# Designing a nanobody against a YopX domain protein

The target is a YopX protein domain-containing protein from an unclassified Roseburia, possibly just one domain of it.

Target sequence: MKTLGKIAIYQGTEYEFRKKTDGSYALYSDDIKSLEAGFRRISEKEEKFMKIITLDEVEGVFEKETEVIYGGDTFIGSVIQGSKIMLYTRNVPLGQKYNMTMRDKDEFYKYVELKDVDCIVQKWTPCEKIV

Starting nanobody, numbered sequentially along the chain: QVQLQESGGGLVQAGGSLRLSCKASGIAVSTYMMTWYRQAPGKERELVALILTSGNIITVDSVKGRFTISRDNVQNTVYLEMNNLKPEDTAVYYCNANRIKSGAAYWGQGTQVTVSS

Modelled complex:
């Protein structure tokens, strides 16, 4: 599950939204039911679907971010794998406090058990326009 | 000329209820994403609830189960029903109309809600 990036509401359903480099807009789905909404399969091995759309076809576009409170501190929540969630931060003191794995000099991550997380908060920020 | 006018704010005891209204002119609320935001002193403006053109609703976790957004297309008005109010709900509440295709966004002037303990 992606915890950063844009989503759009299309025909009442949430989809991953991207502005492609050629300037067109696309929705992505991993649900086979999206074929009924005019998506097309883009992978033979995985349930991956895409639809090219115009902005007048979507009800809104949003930034969606997962925050995780762990040990009383706030992290960005990322990939969930089974019973664990990946915490992410660019705060160096925080990365050091929790003995997190460093990638590059300022990106820190650590998988923790979901049962040990204090809370998970989804934040939605509507986009007022797409550039 | 587009205008959004909020009303229904005021002072209320903790545990109480208020109903905010956002009356629109110059646009039809049915054709816009209509959103309630709030801003407490010293804090950033935050999303509270929105209603999409389809009628689908998104409500933030902190007010889910307590606040309900609705839309009356005949009266061209959007409501925020606020129940079980808490002091942390104290803020200026703003109505917003947005249509992503055109980049059009309109804001009301806001209505103050104050919840005393």
């Amino acid at each position: 599950m992606k915890t950063l990036g844009k989503i759009a509401i299309y025909q009442g359903t949430e989809y991953e939204f991207r502005k492609k480099t050629d300037g067109s807009y696309a929705l992505y789905s991993d649900d086979i039911k999206s074929l009924e909404a005019g998506f097309r399969r883009i992978s033979e091995k995985e349930e991956k679907f895409m639809k090219i759309i115009t902005l007048d076809e979507v009800e809104g576009v949003f930034e969606k971010e997962t925050e995780v409170i762990y040990g009383g501190d706030t992290f960005i929540g990322s990939v969930i794998q089974g019973s664990k969630i990946m915490l992410y931060t660019r705060n160096v003191p925080l990365g050091q406090k929790y003995n997190m794995t460093m990638r590059d000099k300022d990106e820190f991550y650590k998988y923790v058990e979901l049962k040990d997380v204090d809370c998970i908060v989804q934040k939605w920020t509507p986009c007022e326009k797409i550039v | 000329q587009v205008q959004l006018q909020e009303s229904g704010g005021g002072l209320v005891q903790a545990g109480g209820s208020l109903r905010l209204s956002c009356k629109a002119s110059g646009i039809a609320v049915s054709t816009y994403m209509m959103t309630w935001y709030r801003q407490a002193p010293g804090k950033e403006r935050e999303l509270v609830a929105l209603i999409l053109t389809s009628g689908n609703i998104i409500t933030v976790d902190s007010v889910k189960g307590r606040f309900t957004i609705s839309r009356d297309n005949v009266q061209n008005t959007v409501y925020l029903e606020m129940n079980n109010l808490k002091p942390e709900d104290t803020a200026v509440y703003y109505c917003n109309a947005n249509r992503i295709k055109s980049g059009a966004a309109y804001w009301g002037q806001g209505t103050q809600v104050t919840v005393s303990s």

All structures and binding effects described here are computed predictions, not measurements.

## The CDR3 and CDR2 loops

Trial 1 makes I100V and A105N in the nanobody's CDR3. The starting design has no reliable placement on the target, so Ile100 and Ala105 have no known partners. The pair is disfavored by the calculation. The variant cannot be placed reliably either, leaving no contacts to explain the result.

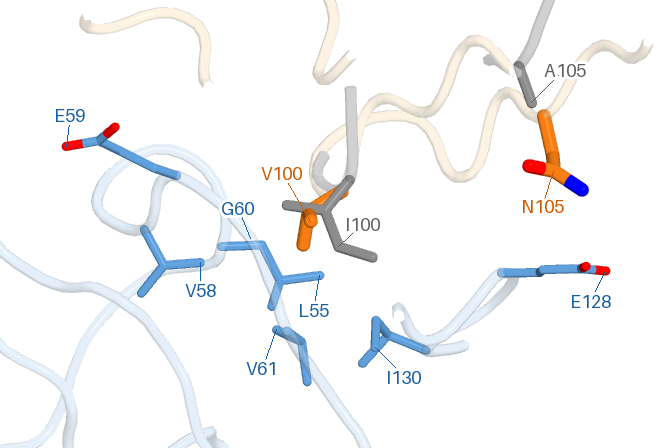
I100V and A105N near target Leu55, Val58, Val61 and Glu128, with old side chains in gray, new ones in orange and target residues in blue. Here and below, any dashes link polar atoms that lie close in one sampled model; only those that persist from model to model count as bonds in the text.

Trial 2 returns to the starting design with S54Y and N56D in CDR2, where the old residues likewise have no defined contacts. This is predicted to diminish binding. The added ring and negative charge leave the docking uncertain, and both are dropped.

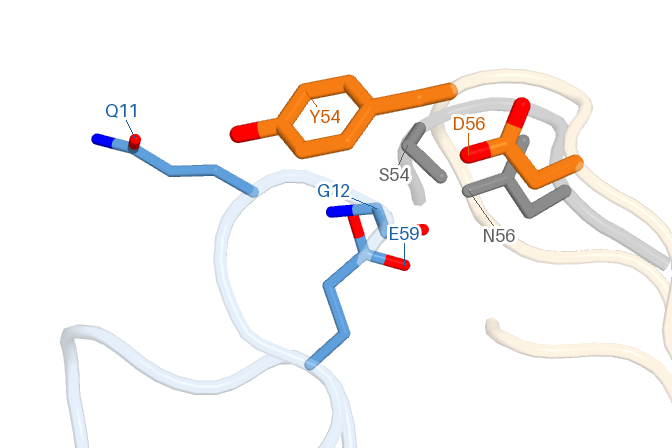
S54Y and N56D with target Gln11, Gly12 and Glu59.

## Position 33 in CDR1

Trial 3 combines M33L in CDR1 with S102D in CDR3, again replacing residues whose partners are unknown. The variant is expected to be a far stronger binder and becomes the best design so far. It has a credible pose, in which nanobody Leu33 rests against target Phe62 and Pro126, while Asp102 makes no consistent contact. Leucine is shorter and less flexible than methionine, which may suit this nonpolar patch. That makes M33L the more plausible contributor, although the two mutations are not tested apart.

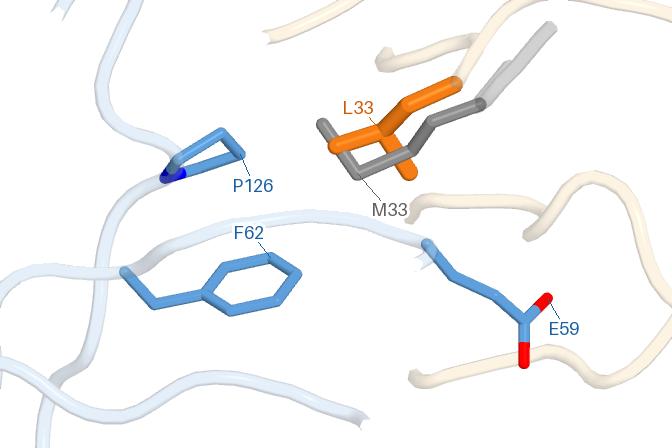
M33L with target Glu59, Phe62 and Pro126.

Trial 4 makes L33D and L52F. Nanobody Leu33 lies against target Phe62 and Pro126, and Leu52 in CDR2 lies against target Ile9 and Glu59. The calculation strongly disfavors the pair, and the pose becomes unreliable. Aspartate would put a charge against nonpolar side chains, and phenylalanine may be too bulky at position 52. Either could be responsible.

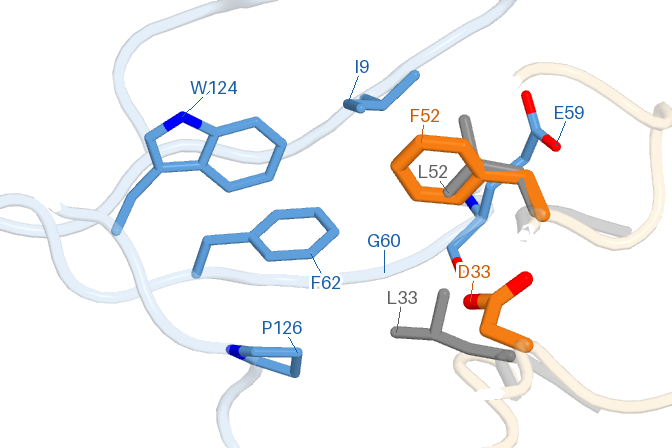
L52F and L33D, overlaid on the earlier design's pose, with target Ile9, Glu59, Phe62 and Pro126.

Trial 5 pairs L33F with A104T, changing the leucine on target Phe62 and Pro126 and a CDR3 alanine that only grazes target Glu128. Predicted binding drops sharply, and no dependable pose remains. Phenylalanine keeps position 33 hydrophobic, so shape may matter there as well as chemistry, though the threonine could also be at fault.

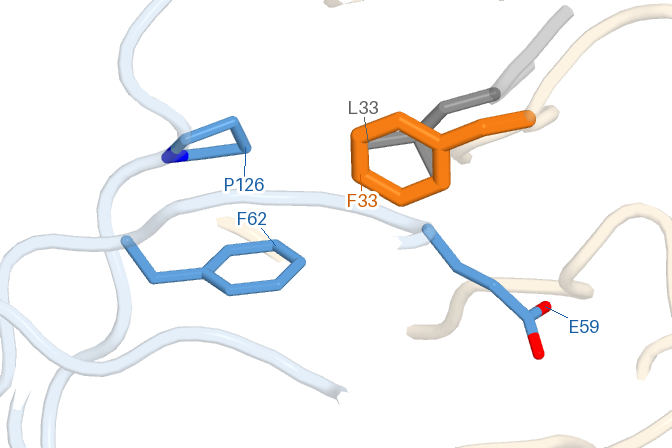
L33F with target Glu59, Phe62 and Pro126.

## Positions 100 and 104 in CDR3

Trial 6 applies I100V and A104L to the design from trial 3. Nanobody Ile100 contacts target Leu55, Val61, Cys127, Lys129 and Ile130, while Ala104 brushes target Glu128. The pair is predicted to boost binding and gives the new best design so far. Val100 now sits on target Val58 and Gly60, and Leu104 has no persistent partner.

The whole nanobody also shifts. Its framework Tyr37 takes up packing on target Phe62 and Pro126, Leu33 loses its close fit to both, and Leu47 leaves target Pro126. Nanobody Lys43 comes near target Lys123, a potentially repulsive pairing. The gain may come from this reseating as a whole. I100V was also part of the disfavored trial 1, so its value may depend on the surrounding sequence.

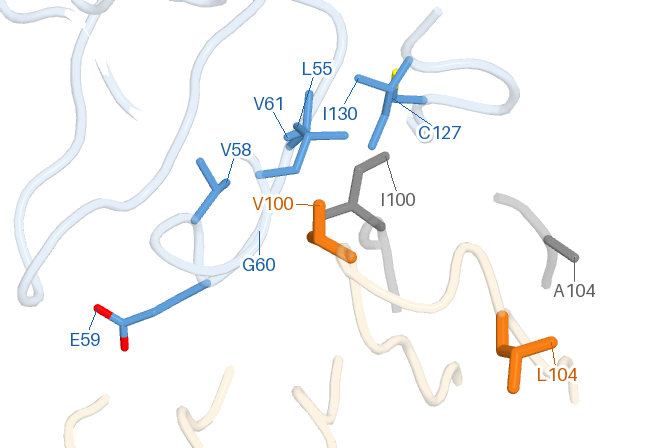
I100V and A104L with target Leu55, Val58, Gly60, Val61, Cys127 and Ile130.

## The CDR1 and CDR2 face

Trial 7 makes L33N and L50F. In the shifted pose, nanobody Leu33 only skims target Glu59, Gly60 and Phe62, while Leu50 in CDR2 fits against target Ile9 and Phe62. The variant is expected to be a much weaker binder and cannot be docked with confidence. A ring at position 50 may crowd these two strand residues, and a polar amide at 33 may be poorly suited to lie beside them.

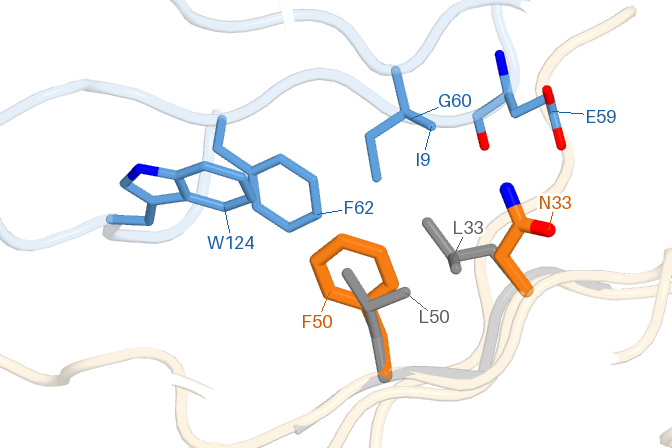
L50F and L33N, overlaid on the earlier design's pose, with target Ile9, Glu59, Gly60 and Phe62.

Trial 8 makes L33V and L50F, replacing the same two leucines near target Phe62. This too is heavily disfavored by the calculation, with no trustworthy pose. Keeping position 33 nonpolar does not rescue the design. The shared Phe50 could explain both results, but valine may also be too short to stand in for leucine.

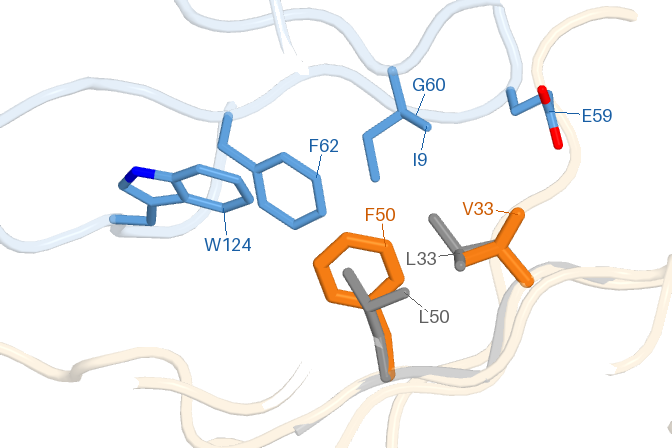
L50F and L33V, overlaid on the earlier design's pose, with target Ile9, Gly60, Phe62 and Trp124.

Trial 9 tests L33I and L52V, altering the light contact with target Glu59, Gly60 and Phe62 and the firmer one with target Ile9 and Glu59. These changes are predicted to diminish binding greatly, and the placement becomes uncertain. Both look conservative, but isoleucine and valine branch one carbon closer to the backbone than leucine does. They may therefore fill the space differently, and valine has less reach.

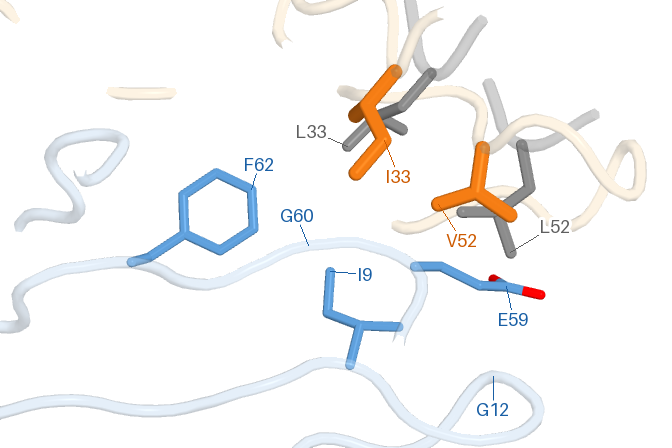
L52V and L33I with target Ile9, Glu59, Gly60 and Phe62.

Trial 10 brings L33Y and L50V, enlarging the residue that skims target Phe62 and shrinking the one that rests on target Ile9 and Phe62. The calculation again strongly disfavors the variant and finds no reliable pose. Extra bulk at one position apparently cannot make up for less at the other, perhaps because each side chain has its own space to fill.

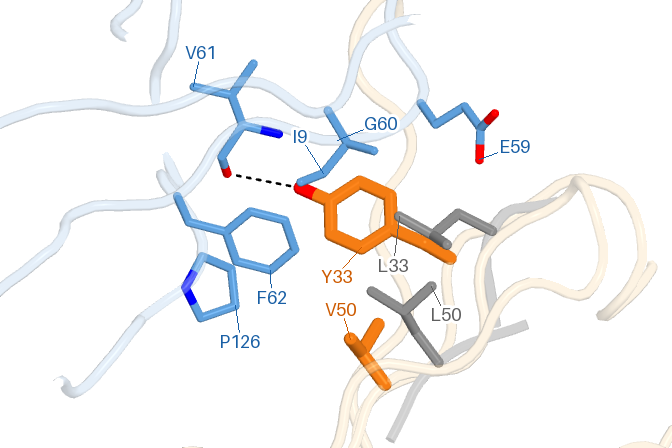
L33Y and L50V with target Ile9, Glu59, Phe62 and Pro126.

Trial 11 makes L33N and L52N, replacing the leucines beside target Phe62 and Ile9, respectively. A far weaker binder is expected, and its orientation is unresolved. Asparagine resembles leucine in outline, but burying its amide without hydrogen-bond partners is costly. That may be the problem at either site.

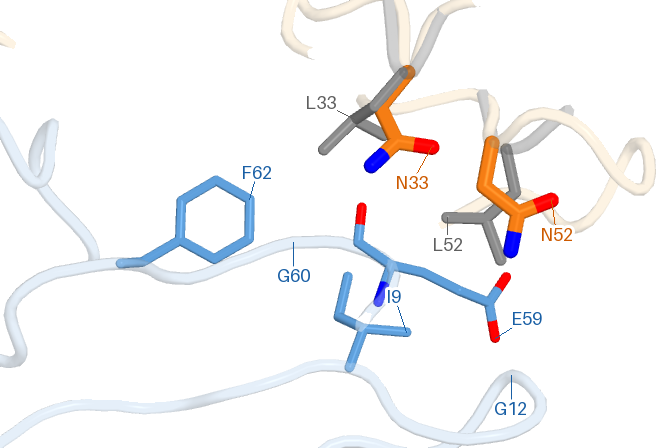
L52N and L33N, overlaid on the earlier design's pose, with target Ile9, Glu59, Gly60 and Phe62.

Trial 12 joins L33S to K101Y. Nanobody Leu33 lightly touches target Glu59, Gly60 and Phe62, and Lys101 in CDR3 lies against Asp56 in a target helix. Predicted binding falls steeply, and the pose is no longer dependable. Serine removes most of leucine's nonpolar surface, while tyrosine removes a positive charge next to an acidic residue. Either loss could matter.

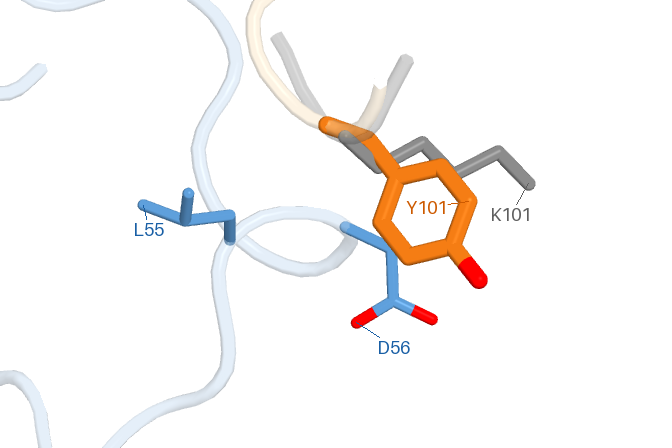
K101Y with target Leu55 and Asp56.

Trial 13 makes L50I and L52F. Both nanobody leucines contact target Ile9, with Leu50 also reaching target Phe62 and Leu52 reaching target Glu59. The pair is predicted to diminish binding severely, leaving no convincing pose. Leu33 is intact here, so changes to CDR2 alone are enough to upset the modelled complex. Both new residues are hydrophobic, which suggests that the fit around target Ile9 depends on shape.

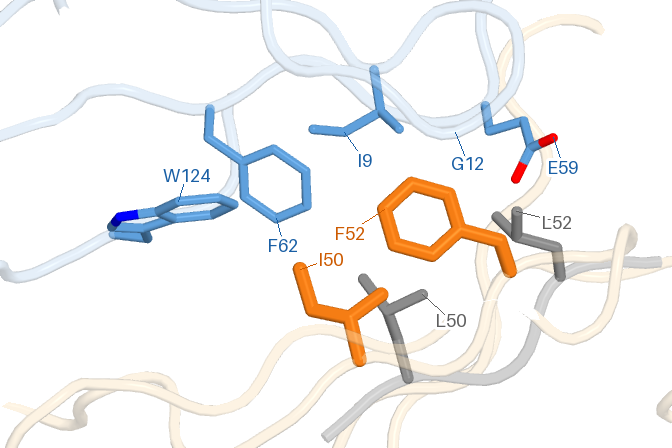
L52F and L50I with target Ile9, Gly12, Glu59 and Phe62.

## Position 98 and its CDR3 neighbors

Trial 14 makes N98Q and A105N in the best design so far, still the one from trial 6. Neither Asn98 nor Ala105 has a lasting contact with the target. The pair is favored by the calculation and is carried forward. Nanobody Gln98 lies against target Gly60 and hydrogen-bonds to the backbone of target Val61, while Asn105 just brushes target Cys127 and Glu128. Elsewhere, nanobody Leu33 regains its packing on target Phe62, and Ile58 loses contact with target Ile9.

Glutamine is one methylene longer than asparagine, which probably lets its amide reach the target strand. This is the clearest explanation for the gain, though a contribution from A105N cannot be excluded.

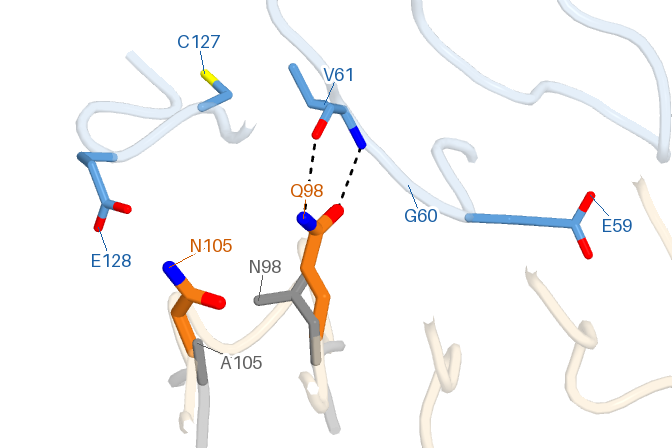
N98Q and A105N with target Gly60, Val61, Cys127 and Glu128.

Trial 15 applies Q98Y and V100I to that design. Gln98 holds the hydrogen bond to target Val61 and touches Gly60, while Val100 now nestles among target Leu55, Val58, Gly60 and Val61. The variant is expected to be a much weaker binder and has no reliable pose. Tyrosine probably cannot reproduce the amide's hydrogen bond in the same space. Isoleucine was compatible with the pose in trial 3, but it may crowd this shifted one.

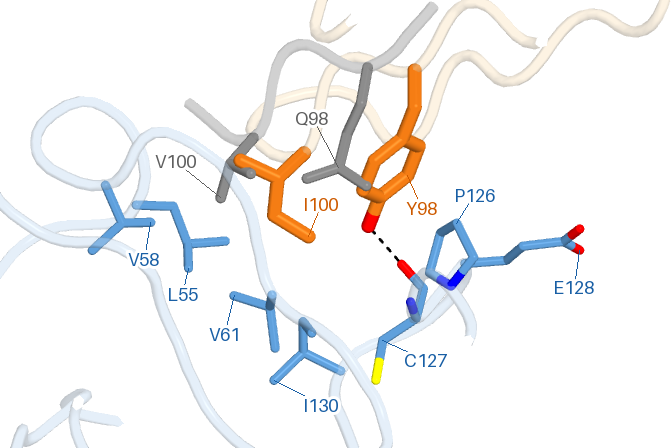
V100I and Q98Y with target Leu55, Val58, Val61 and Pro126.

## What the target wants from a binder

The best design overall comes from trial 14 and carries M33L, N98Q, I100V, S102D, A104L and A105N. It is predicted to bind far better than the starting nanobody, although confidence in its interface is only moderate.

Final sequence: QVQLQESGGGLVQAGGSLRLSCKASGIAVSTYLMTWYRQAPGKERELVALILTSGNIITVDSVKGRFTISRDNVQNTVYLEMNNLKPEDTAVYYCNAQRVKDGLNYWGQGTQVTVSS

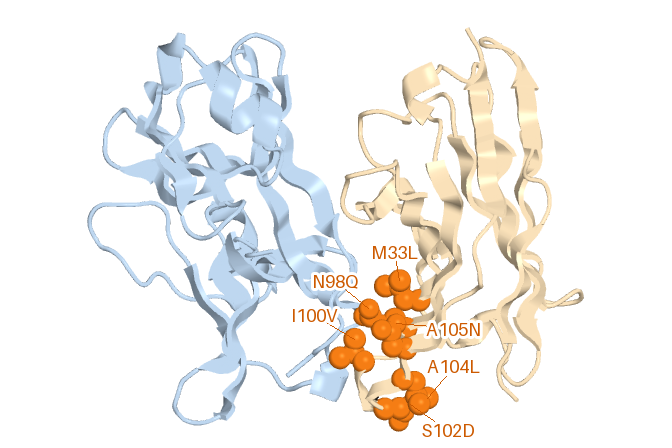
The whole final complex, with the target in pale blue, the nanobody in pale orange and the side chains that differ from the start as orange spheres.

The predictions favor leucines at nanobody positions 33, 50 and 52, covering target Ile9, Glu59 and Phe62. In CDR3 they favor a glutamine at 98 that reaches the backbone of target Val61, and a compact valine at 100 among target Leu55, Val58, Gly60 and Val61. Lys101 stays beside target Asp56. Positions 102, 104 and 105 make little or no contact, so their preferences are unclear.

The framework also carries much of the modelled interface, though no trial mutates it. Nanobody Tyr37 covers target Phe62, Thr125 and Pro126, with Arg45 and Trp107 also pressing on that proline. Nanobody Leu47 forms a backbone-to-backbone hydrogen bond with target Trp124, which it and CDR2 Ile58 also pack against. Nanobody Glu46 makes a salt bridge with target Lys123, while the like charge of nearby Lys43 remains a possible liability.

The predictions argue against charged, polar, aromatic or beta-branched replacements for the three leucines, and against adding bulk at 98 and 100 together. Since every trial changes two residues, these preferences rest on patterns across pairs. Overall, the calculation favors nonpolar side chains of closely matched shape, together with a polar group long enough to reach the target's backbone.